The target is a histidine biosynthesis protein from Betaproteobacteria.

Target sequence: MQIIPVIDLLNGIVVHAKKGERHRYQAITSALTPSSEPLAIVAALLALHPFQQLYIADLNAIQKLGNTQDCTQSNNFDVIASIAQHYPNLTLWVDAGISNLTELDLWSQLNLSSQPDLSSQAGVKLILGSENFVSMEQYLAIYHVISEQTILSLDFMPTGYQGPQALLESTAYWPQAVIIMSLAHVGANQGVNLQLLTQTQAKAGDFNLYAAGGVRDIADLNTLKSLGIHGALIATAIHSKQLTQQQLTLLQQQ

Starting minibinder sequence: MKNAGLRRRFLRALRYGSFNFEELYEQYDEESVEEFQDAFDRFFDSDGEDAAELFQELERLFDALS

In silico complex, binder last:
């Protein structure tokens, strides 16, 4: 089972949302390192375990932030490119809120800035989040251009799936890797959505499903593994050292 | 009323826990934005038991921005 660490980038540093402070982002307080600098965080993650992927949310790009009092840039493209160049064997799963061909053209350049060695499975995969699309036509316009570099995120809110219904109901236009994306900060104490994961796994066939949101500890990960889930996206449990190096090694060897 | 881009940013903000409310205060009525922001804070700070009801109210308030 694959474990994928998650980082959020805002204005060139790794951040986390803090409850009870009007949802302001703050520089990350990771138990792995005192730094919030992106390369230092990635180095600390890789010292804990040789992760094969890293999920990166570019909050400047996702939120369309720029020229505001609290936001000095429109994206973290240069930081992400630097991570890719520094760690050519680490596959980056980049969520930049891509919803149109102009945004796709920009973010596709990340693979041009890294080594173009086609033997490497490392590089940049682009997240297409279902909640970013009103219709299948909008999704397919992007997917057909980059299908081999796409990770699909099936995005869920407490009331259910967000996005084109046909994308949830059929695997016909799925890439190999699909994330079942739940909220990480709402309902985290309730664990993973087992019913949703079980139902989606039943139709996924040979597609690789990844769980995101609600993963608290090793018990949740063992449950996901028992369901045949291919991997999990994890932020808090990794940065808090709640998952040990030995636990991470045993999960990935299975 | 609201364009797909703003709704997309709203949904992503809920997922990542932050929204640019300054932009809303510049475009919409202060009372409407304040009510929406308070609902956003209630949803984000919830423990999940009322999350669906809080989300539905938040969607209603988002759609009601004027």
């Amino acid at each position: 089972m694959q474990i994928i660490p998650v980082i959020d980038l805002l204005n060139g540093i790794v951040v986390h949302a803090k409850k009870g402070e009007r949802h302001r982002y703050q520089a990350i307080t990771s138990a792995l390192t005192p730094s919030s600098e992106p390369l230092a965080i990635v180095a600390a993650l890789l010292a804990l375990h040789p992760f094969q992927q890293l999920y990166i949310a570019d909050l400047n790009a996702i939120q369309k932030l720029g020229n505001t009092q609290d936001c000095t840039q429109s994206n973290n493209f240069d930081v992400i490119a630097s991570i890719a160049q520094h760690y050519p064997n680490l596959t980056l799963w980049v969520d930049a809120g891509i919803s149109n061909l102009t945004e796709l053209d920009l973010w596709s350049q990340l693979n041009l800035s890294s080594q173009p060695d086609l033997s490497s499975q490392a590089g940049v995969k682009l997240i297409l989040g279902s909640e970013n699309f009103v219709s299948m036509e909008q999704y397919l316009a992007i997917y057909h251009v980059i299908s081999e570099q796409t990770i699909l995120s099936l995005d869920f809110m407490p009331t259910g799936y967000q996005g084109p219904q046909a994308l949830l109901e059929s695997t016909a236009y799925w890439p190999q890797a699909v994330i079942i994306m739940s909220l990480a900060h709402v309902g985290a104490n309730q664990g993973v959505n087992l019913q949703l994961l079980t139902q989606t796994q039943a139709k996924a066939g040979d597609f690789n499903l990844y769980a995101a949101g609600g993963v608290r500890d090793i018990a949740d990960l063992n449950t996901l593994k028992s369901l045949g889930i291919h991997g999990a996206l994890i932020a808090t449990a990794i940065h808090s050292k709640q998952l040990t190096q030995q636990q991470l090694t045993l999960l990935q060897q299975q | 009323m609201k364009n797909a881009g703003l709704r997309r940013r709203f949904l992503r903000a809920l997922r990542y826990g932050s929204f640019n409310f300054e932009e809303l205060y510049e475009q919409y009525d202060e009372e409407s934005v304040e009510e929406f922001q308070d609902a956003f804070d209630r949803f984000f700070d919830s423990d999940g038991e009322d999350a669906a009801e809080l989300f539905q109210e938040l969607e209603r308030l988002f759609d009601a921005l004027s």

Every structure and binding effect described here is a computational prediction, not a measurement.

## Trial 1: Position 15

Does Arg15Ala damage the binder's interface with the target? Yes, predicted binding suffers badly. Arg15, on the binder's first helix, forms a salt bridge with target Glu131, hydrogen-bonds to the backbone of Phe156 and Met181, and lies against Met181 and Leu183. Alanine is probably too short to fill that space, though the variant has no reliable modelled placement to check.

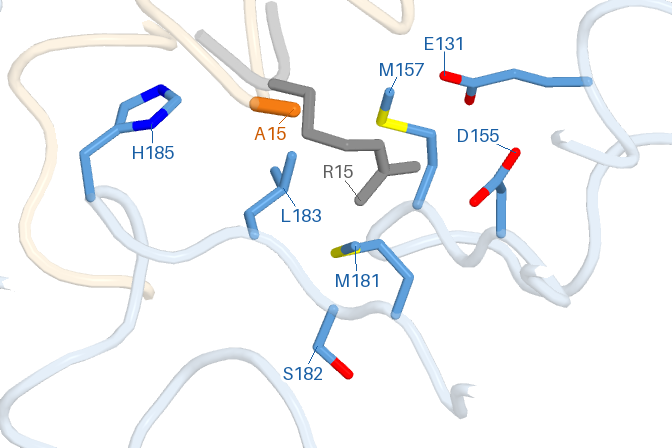
Arg15Ala laid onto the earlier design's pose near target Glu131, Met181 and Leu183, with the old side chain gray, the new one orange and target residues blue. Throughout, dashed lines are the polar contacts of just the one model drawn; the text follows the consensus of the predictions, so the two can differ.

## Trial 2: Positions 43 and 46

Does binding get worse or better with Phe43Leu and Ser46Ala? Worse, the prediction says. Phe43, on the binder's third helix, rests against target Pro158, Leu183 and Val186, whereas leucine only grazes Val186. Loop position 46 makes little contact either way, so the lost ring is the likelier cause.

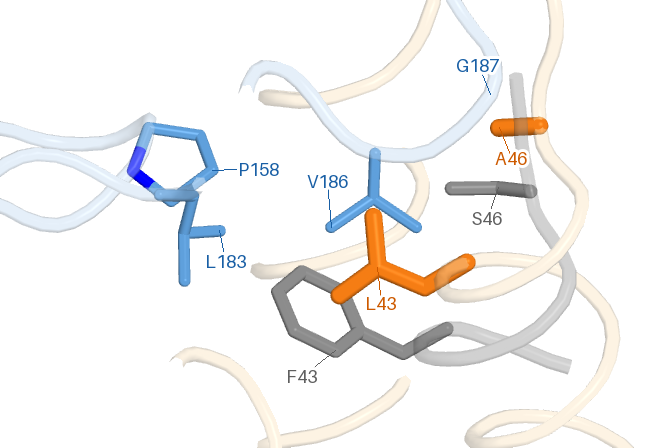
Phe43Leu and Ser46Ala near target Pro158, Leu183 and Val186.

## Trial 3: Positions 12 and 15

Consider Arg12Lys with Arg15Gln. Does the pair raise, lower or preserve binding? It raises predicted binding, and this design becomes the current lead. Lys12 keeps the salt bridges to target Asp95 and Glu131 but gives up Asp155. Gln15 loses arginine's polar contacts yet still touches target Met181, so arginine is not essential there. These contacts don't explain the gain, and neither swap can take the credit alone.

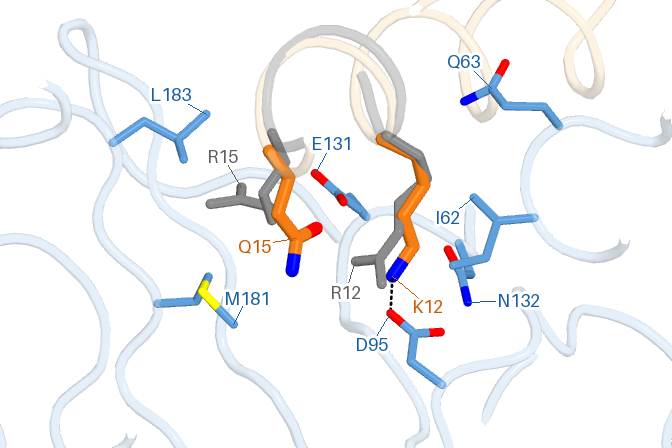
Arg12Lys and Arg15Gln near target Asp95, Glu131 and Met181.

## Trial 4: Position 18

How would Ser18Val change the interaction? It is predicted to strengthen it, so Val18 joins the current lead. In the loop after the binder's first helix, serine lies against target Tyr25. Valine also reaches Leu59 and Gln63, and its backbone hydrogen-bonds to Gln63. A branched, nonpolar side chain seems to fill this partly greasy spot better.

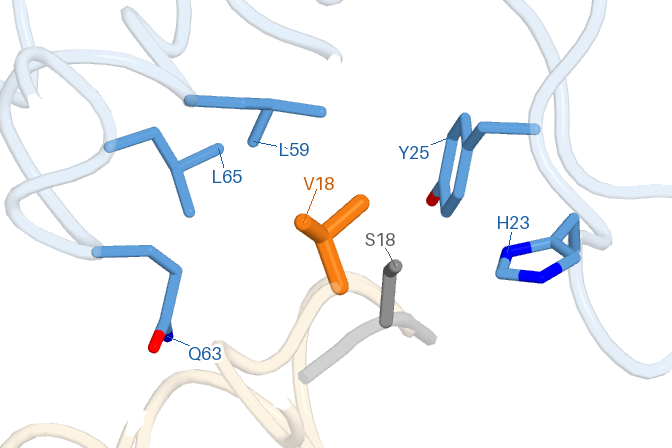
Ser18Val beside target Tyr25, Leu59 and Gln63.

## Trial 5: Positions 11 and 18

Is Leu11Lys with Val18Ala harmful or helpful to the complex? Very harmful, by prediction. Leu11, on the binder's first helix, nestles against target Glu131, Met157 and Gln162, while lysine offers only a hydrogen bond to Gln162. Ala18 retains just target Tyr25. Both swaps give up close packing, so both may contribute.

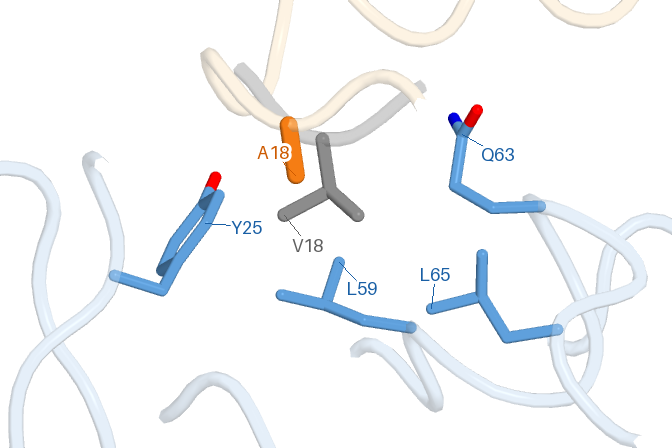
Val18Ala beside target Tyr25, Leu59 and Gln63.

## Trial 6: Positions 9 and 41

Do Arg9Tyr and Asp41Ala damage the interface? Yes, modelled binding falls sharply. Tyr9, on the binder's first helix, stays against target Gln63 but loses Lys64. On the third helix, Ala41 touches target His23 but cannot replace aspartate's salt bridges to Arg22 and Arg24. Losing a negative charge beside those arginines is a plausible cause, though the tyrosine may share the blame.

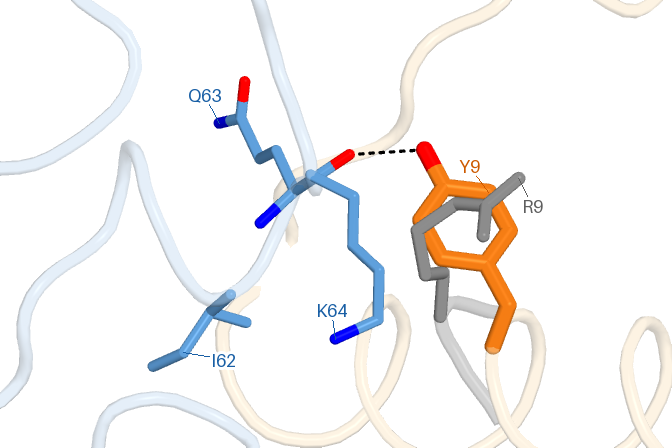
Arg9Tyr beside target Ile62, Gln63 and Lys64.

## Trial 7: Positions 16 and 20

Is binding worse or better with Tyr16Phe and Asn20Glu? Much worse, most likely. The binder's Tyr16 sits among target Ala57, Leu59 and Ile62 and hydrogen-bonds to Tyr55 and Asp95. Phenylalanine keeps those nonpolar neighbours but has no hydroxyl to make the bonds. Glu20, in the binder's loop, keeps target Leu65 and adds Tyr25. The missing hydroxyl is the stronger suspect, although the new charge could matter too.

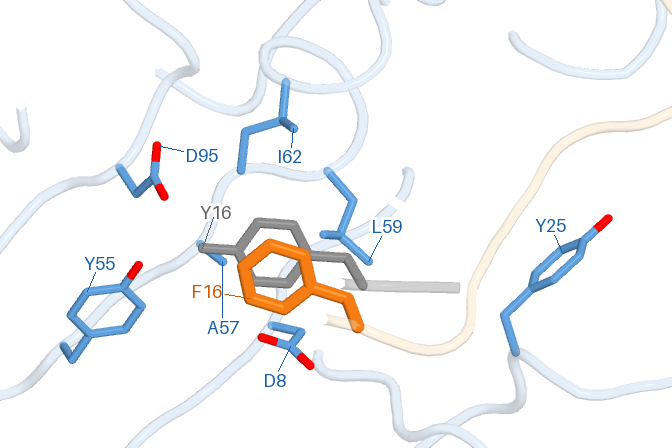
Tyr16Phe among target Tyr55, Ala57, Leu59, Ile62 and Asp95.

## Trial 8: Positions 13 and 44

Take Ala13Gly with Phe44Leu. Does binding rise, fall or hold? It rises in the prediction, and both swaps enter the current lead. Binder position 13 only brushes target Gln63 before and after. Leu44, on the third helix, keeps target Arg24 but drops Ala17 and His185. Elsewhere, binder Arg7 gains a hydrogen bond to target Gln162, and the backbone of binder Asp41 gains one to Arg24. The binder may settle more comfortably, but the swapped residues' own contacts don't explain the improvement.

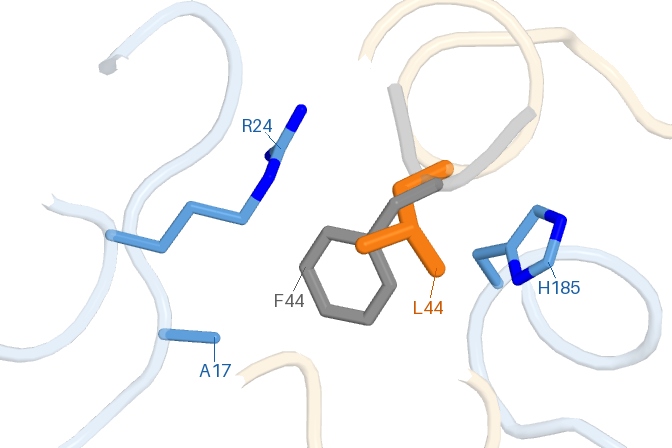
Phe44Leu near target Ala17, Arg24 and His185.

## Trial 9: Position 19

What would Phe19Leu do to the interaction? It likely wouldn't change it, and the current lead stands. Either residue in this binder loop only skims target Gln63. Binder Asp41 loses its salt bridge to target Arg22, with no apparent cost.

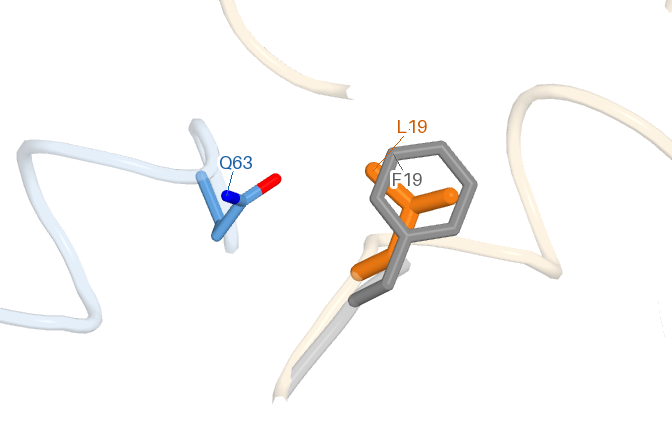
Phe19Leu near target Gln63.

## Trial 10: Positions 4 and 19

Are Ala4Pro and Phe19Met harmful or helpful? Neither: the prediction is roughly neutral, and they are not kept. Binder positions 4 and 19 make only glancing contact with target Val134 and Gln63, respectively, before and after. Proline often disrupts helices, but may be tolerated this near the start of one.

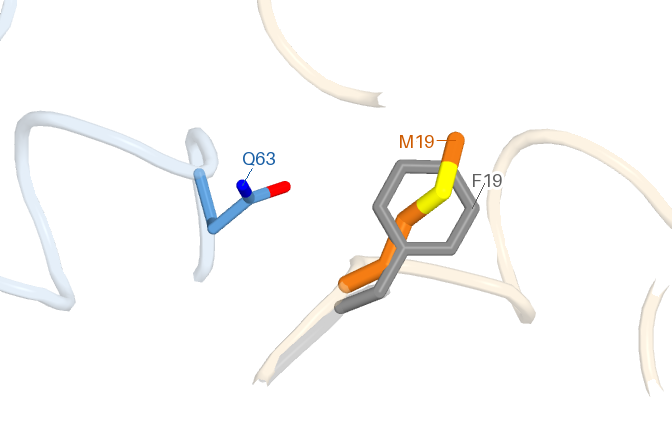
Phe19Met near target Gln63.

## Trial 11: Position 21

Does Phe21Trp damage the interface? No, binding likely holds, and the current lead is unchanged. Neither ring makes lasting contact with the target from the binder's second helix, so the extra bulk appears to have nothing to grip.

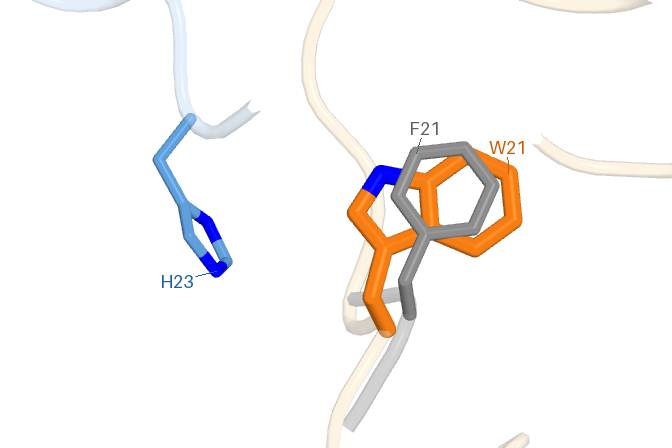
Phe21Trp with target His23.

## Trial 12: Positions 22 and 38

Does binding worsen or improve with Glu22Ser and Asp38Glu? Most likely neither, so the current lead stays. Ser22, on the binder's second helix, loses a hydrogen bond to the backbone of target Gln69. Glu38, on the third, loses a salt bridge to target Arg22. Both links seem dispensable, perhaps because water can satisfy these polar groups instead.

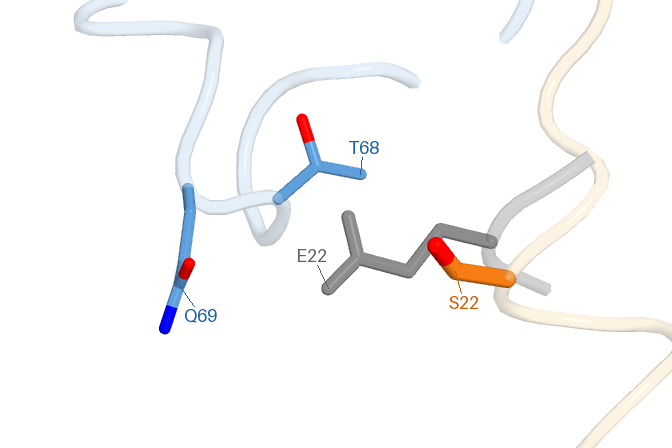
Glu22Ser near target Thr68 and Gln69.

## Trial 13: Position 19

Consider Phe19Met alone. Does it raise, lower or preserve binding? It preserves predicted binding and is not adopted. Like phenylalanine, the binder's methionine scarcely meets target Gln63. This also suggests that Ala4Pro was close to neutral in trial 10.

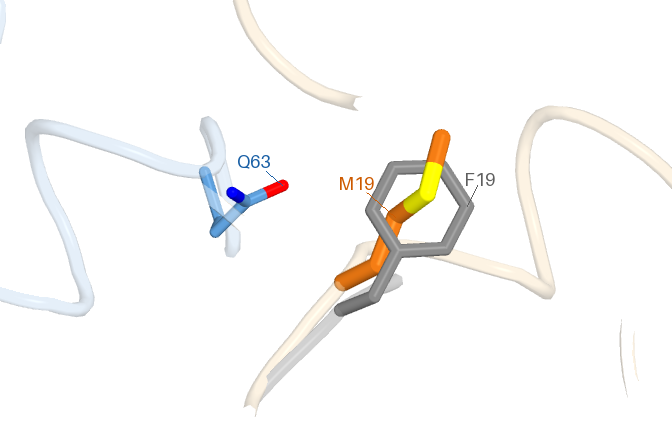
Phe19Met on its own near target Gln63.

## Trial 14: Position 41

How would Asp41Glu alter the interaction? The prediction shows little change, so Asp41 stays. The binder's longer glutamate keeps the salt bridge to target Arg24, while the bridge to Arg22 and the backbone hydrogen bond to Arg24 disappear. A negative charge near Arg24 may matter more than its exact reach.

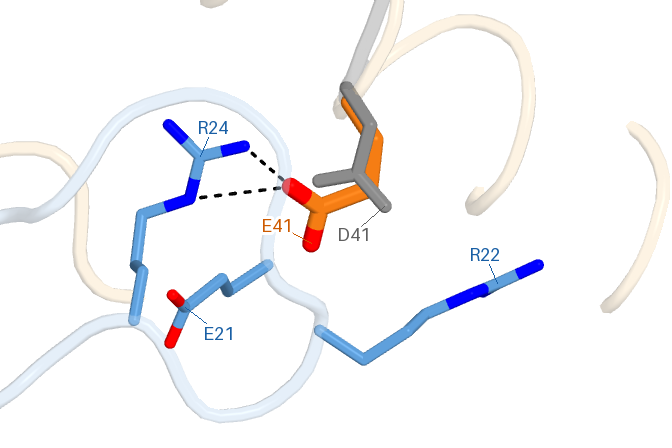
Asp41Glu beside target Arg22 and Arg24.

## Trial 15: Positions 11 and 43

Do Leu11Ile and Phe43Ser harm or help the complex? They harm it severely in the model. The binder's Ile11 keeps target Glu131 and Met157, losing Gln162. Ser43 loses all steady contact, where phenylalanine covers target Pro158, Leu183 and His185. The following binder loop also loses backbone hydrogen bonds to target Asn189 and Gln190. Together with trial 2, this points toward the ring at 43, though isoleucine is not cleared.

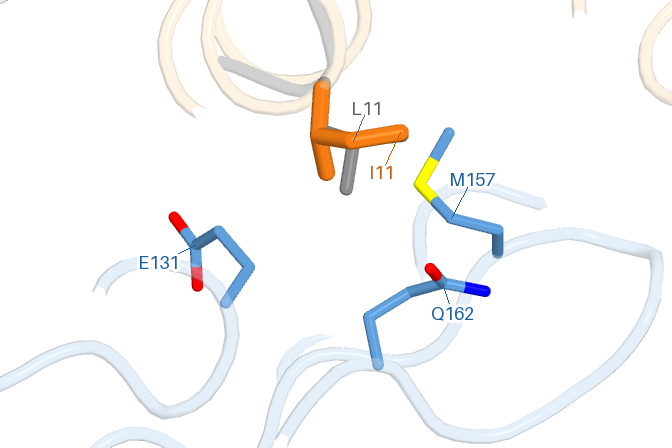
Leu11Ile near target Glu131, Met157 and Gln162.

## Trial 16: Positions 9 and 11

Do Arg9Leu and Leu11Gln damage the interface? Yes, predicted binding drops steeply. The binder's Leu9 keeps arginine's contacts with target Gln63 and Lys64. Gln11 still touches target Met157 and hydrogen-bonds to Gln162, but leaves Glu131. As with lysine at 11, a hydrogen bond may be a poor trade for leucine's snug fit, although losing the charge at 9 could also hurt.

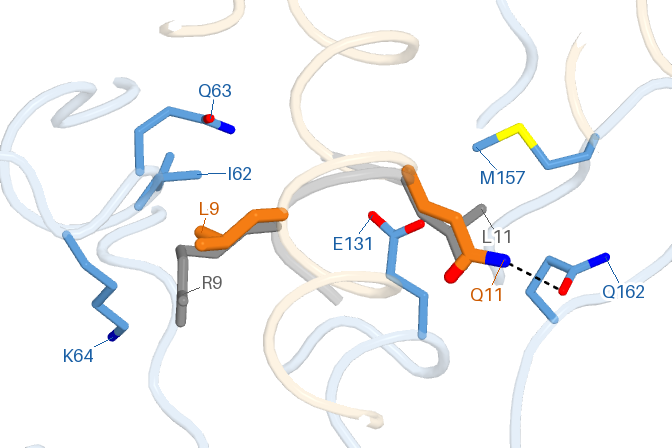
Arg9Leu and Leu11Gln near target Gln63, Lys64, Glu131, Met157 and Gln162.

## Trial 17: Positions 55 and 56

Is binding worse or better with Phe55Leu and Gln56Met? Far worse, the model predicts. On the binder's fourth helix, Phe55 spans target Met157, Pro158 and Thr159, and leucine misses the proline. Met56 only grazes Thr159, which glutamine rests against. Aromatic rings stack well on proline, so that loss may matter, but both swaps loosen contact with this target loop.

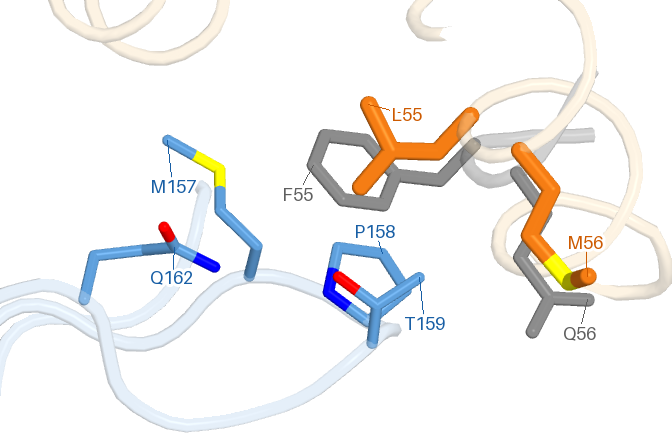
Phe55Leu and Gln56Met beside target Met157, Pro158 and Thr159.

## Trial 18: Positions 12 and 22

Consider Lys12Leu with Glu22Ile. Does binding rise, fall or hold? Predicted binding falls a long way. The binder's Leu12 still lies against target Ile62 and Glu131 but cannot form salt bridges with Asp95 and Glu131. Ile22 loses the hydrogen bond to target Gln69, a loss tolerated in trial 12. The missing positive charge is therefore the likelier cause.

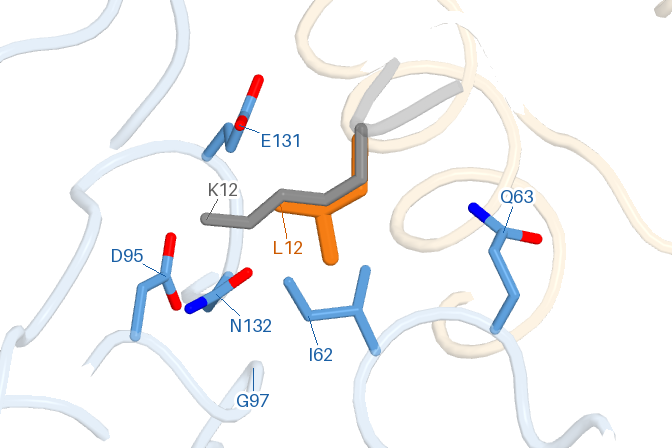
Lys12Leu near target Ile62, Asp95 and Glu131.

## The resulting design

The best design is the one from trial 8. It carries Arg12Lys, Ala13Gly, Arg15Gln, Ser18Val and Phe44Leu, has a confidently modelled interface, and is predicted to bind far better than the start.

Final sequence: MKNAGLRRRFLKGLQYGVFNFEELYEQYDEESVEEFQDAFDRFLDSDGEDAAELFQELERLFDALS

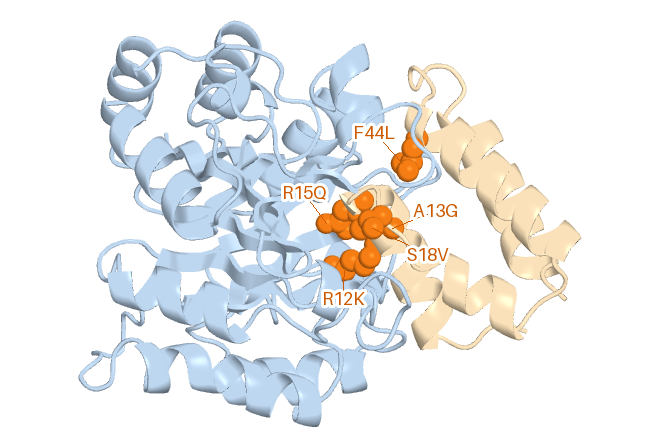
The whole final complex, with the target pale blue, the binder pale orange and side chains that differ from the start as orange spheres.

## What this target wants

The predictions favor a first helix that pairs close packing with well-placed polar groups. That means leucine at binder position 11 against target Met157, a positive charge at 12 for Asp95 and Glu131, and tyrosine at 16 to bond with Tyr55 and Asp95. Position 15 appears to need enough length to reach target Met181, and glutamine serves. In the next loop, valine at 18 suits target Tyr25 and Leu59.

Further along the binder, they favor phenylalanines at 43 and 55 against target Pro158 and its neighbours, and an acidic residue at 41 facing Arg24. Binder positions 4, 19, 21, 22 and 38 tolerate some change, and 44 needs no ring.

They argue against alanine at 15, smaller side chains at 43 or 55, polar ones at 11, and removing the charge at 12 or 41 or the hydroxyl at 16. Arg9 is also safest left alone. Apart from Arg15Ala, these warnings come from paired swaps, so the blame on any one position remains an inference.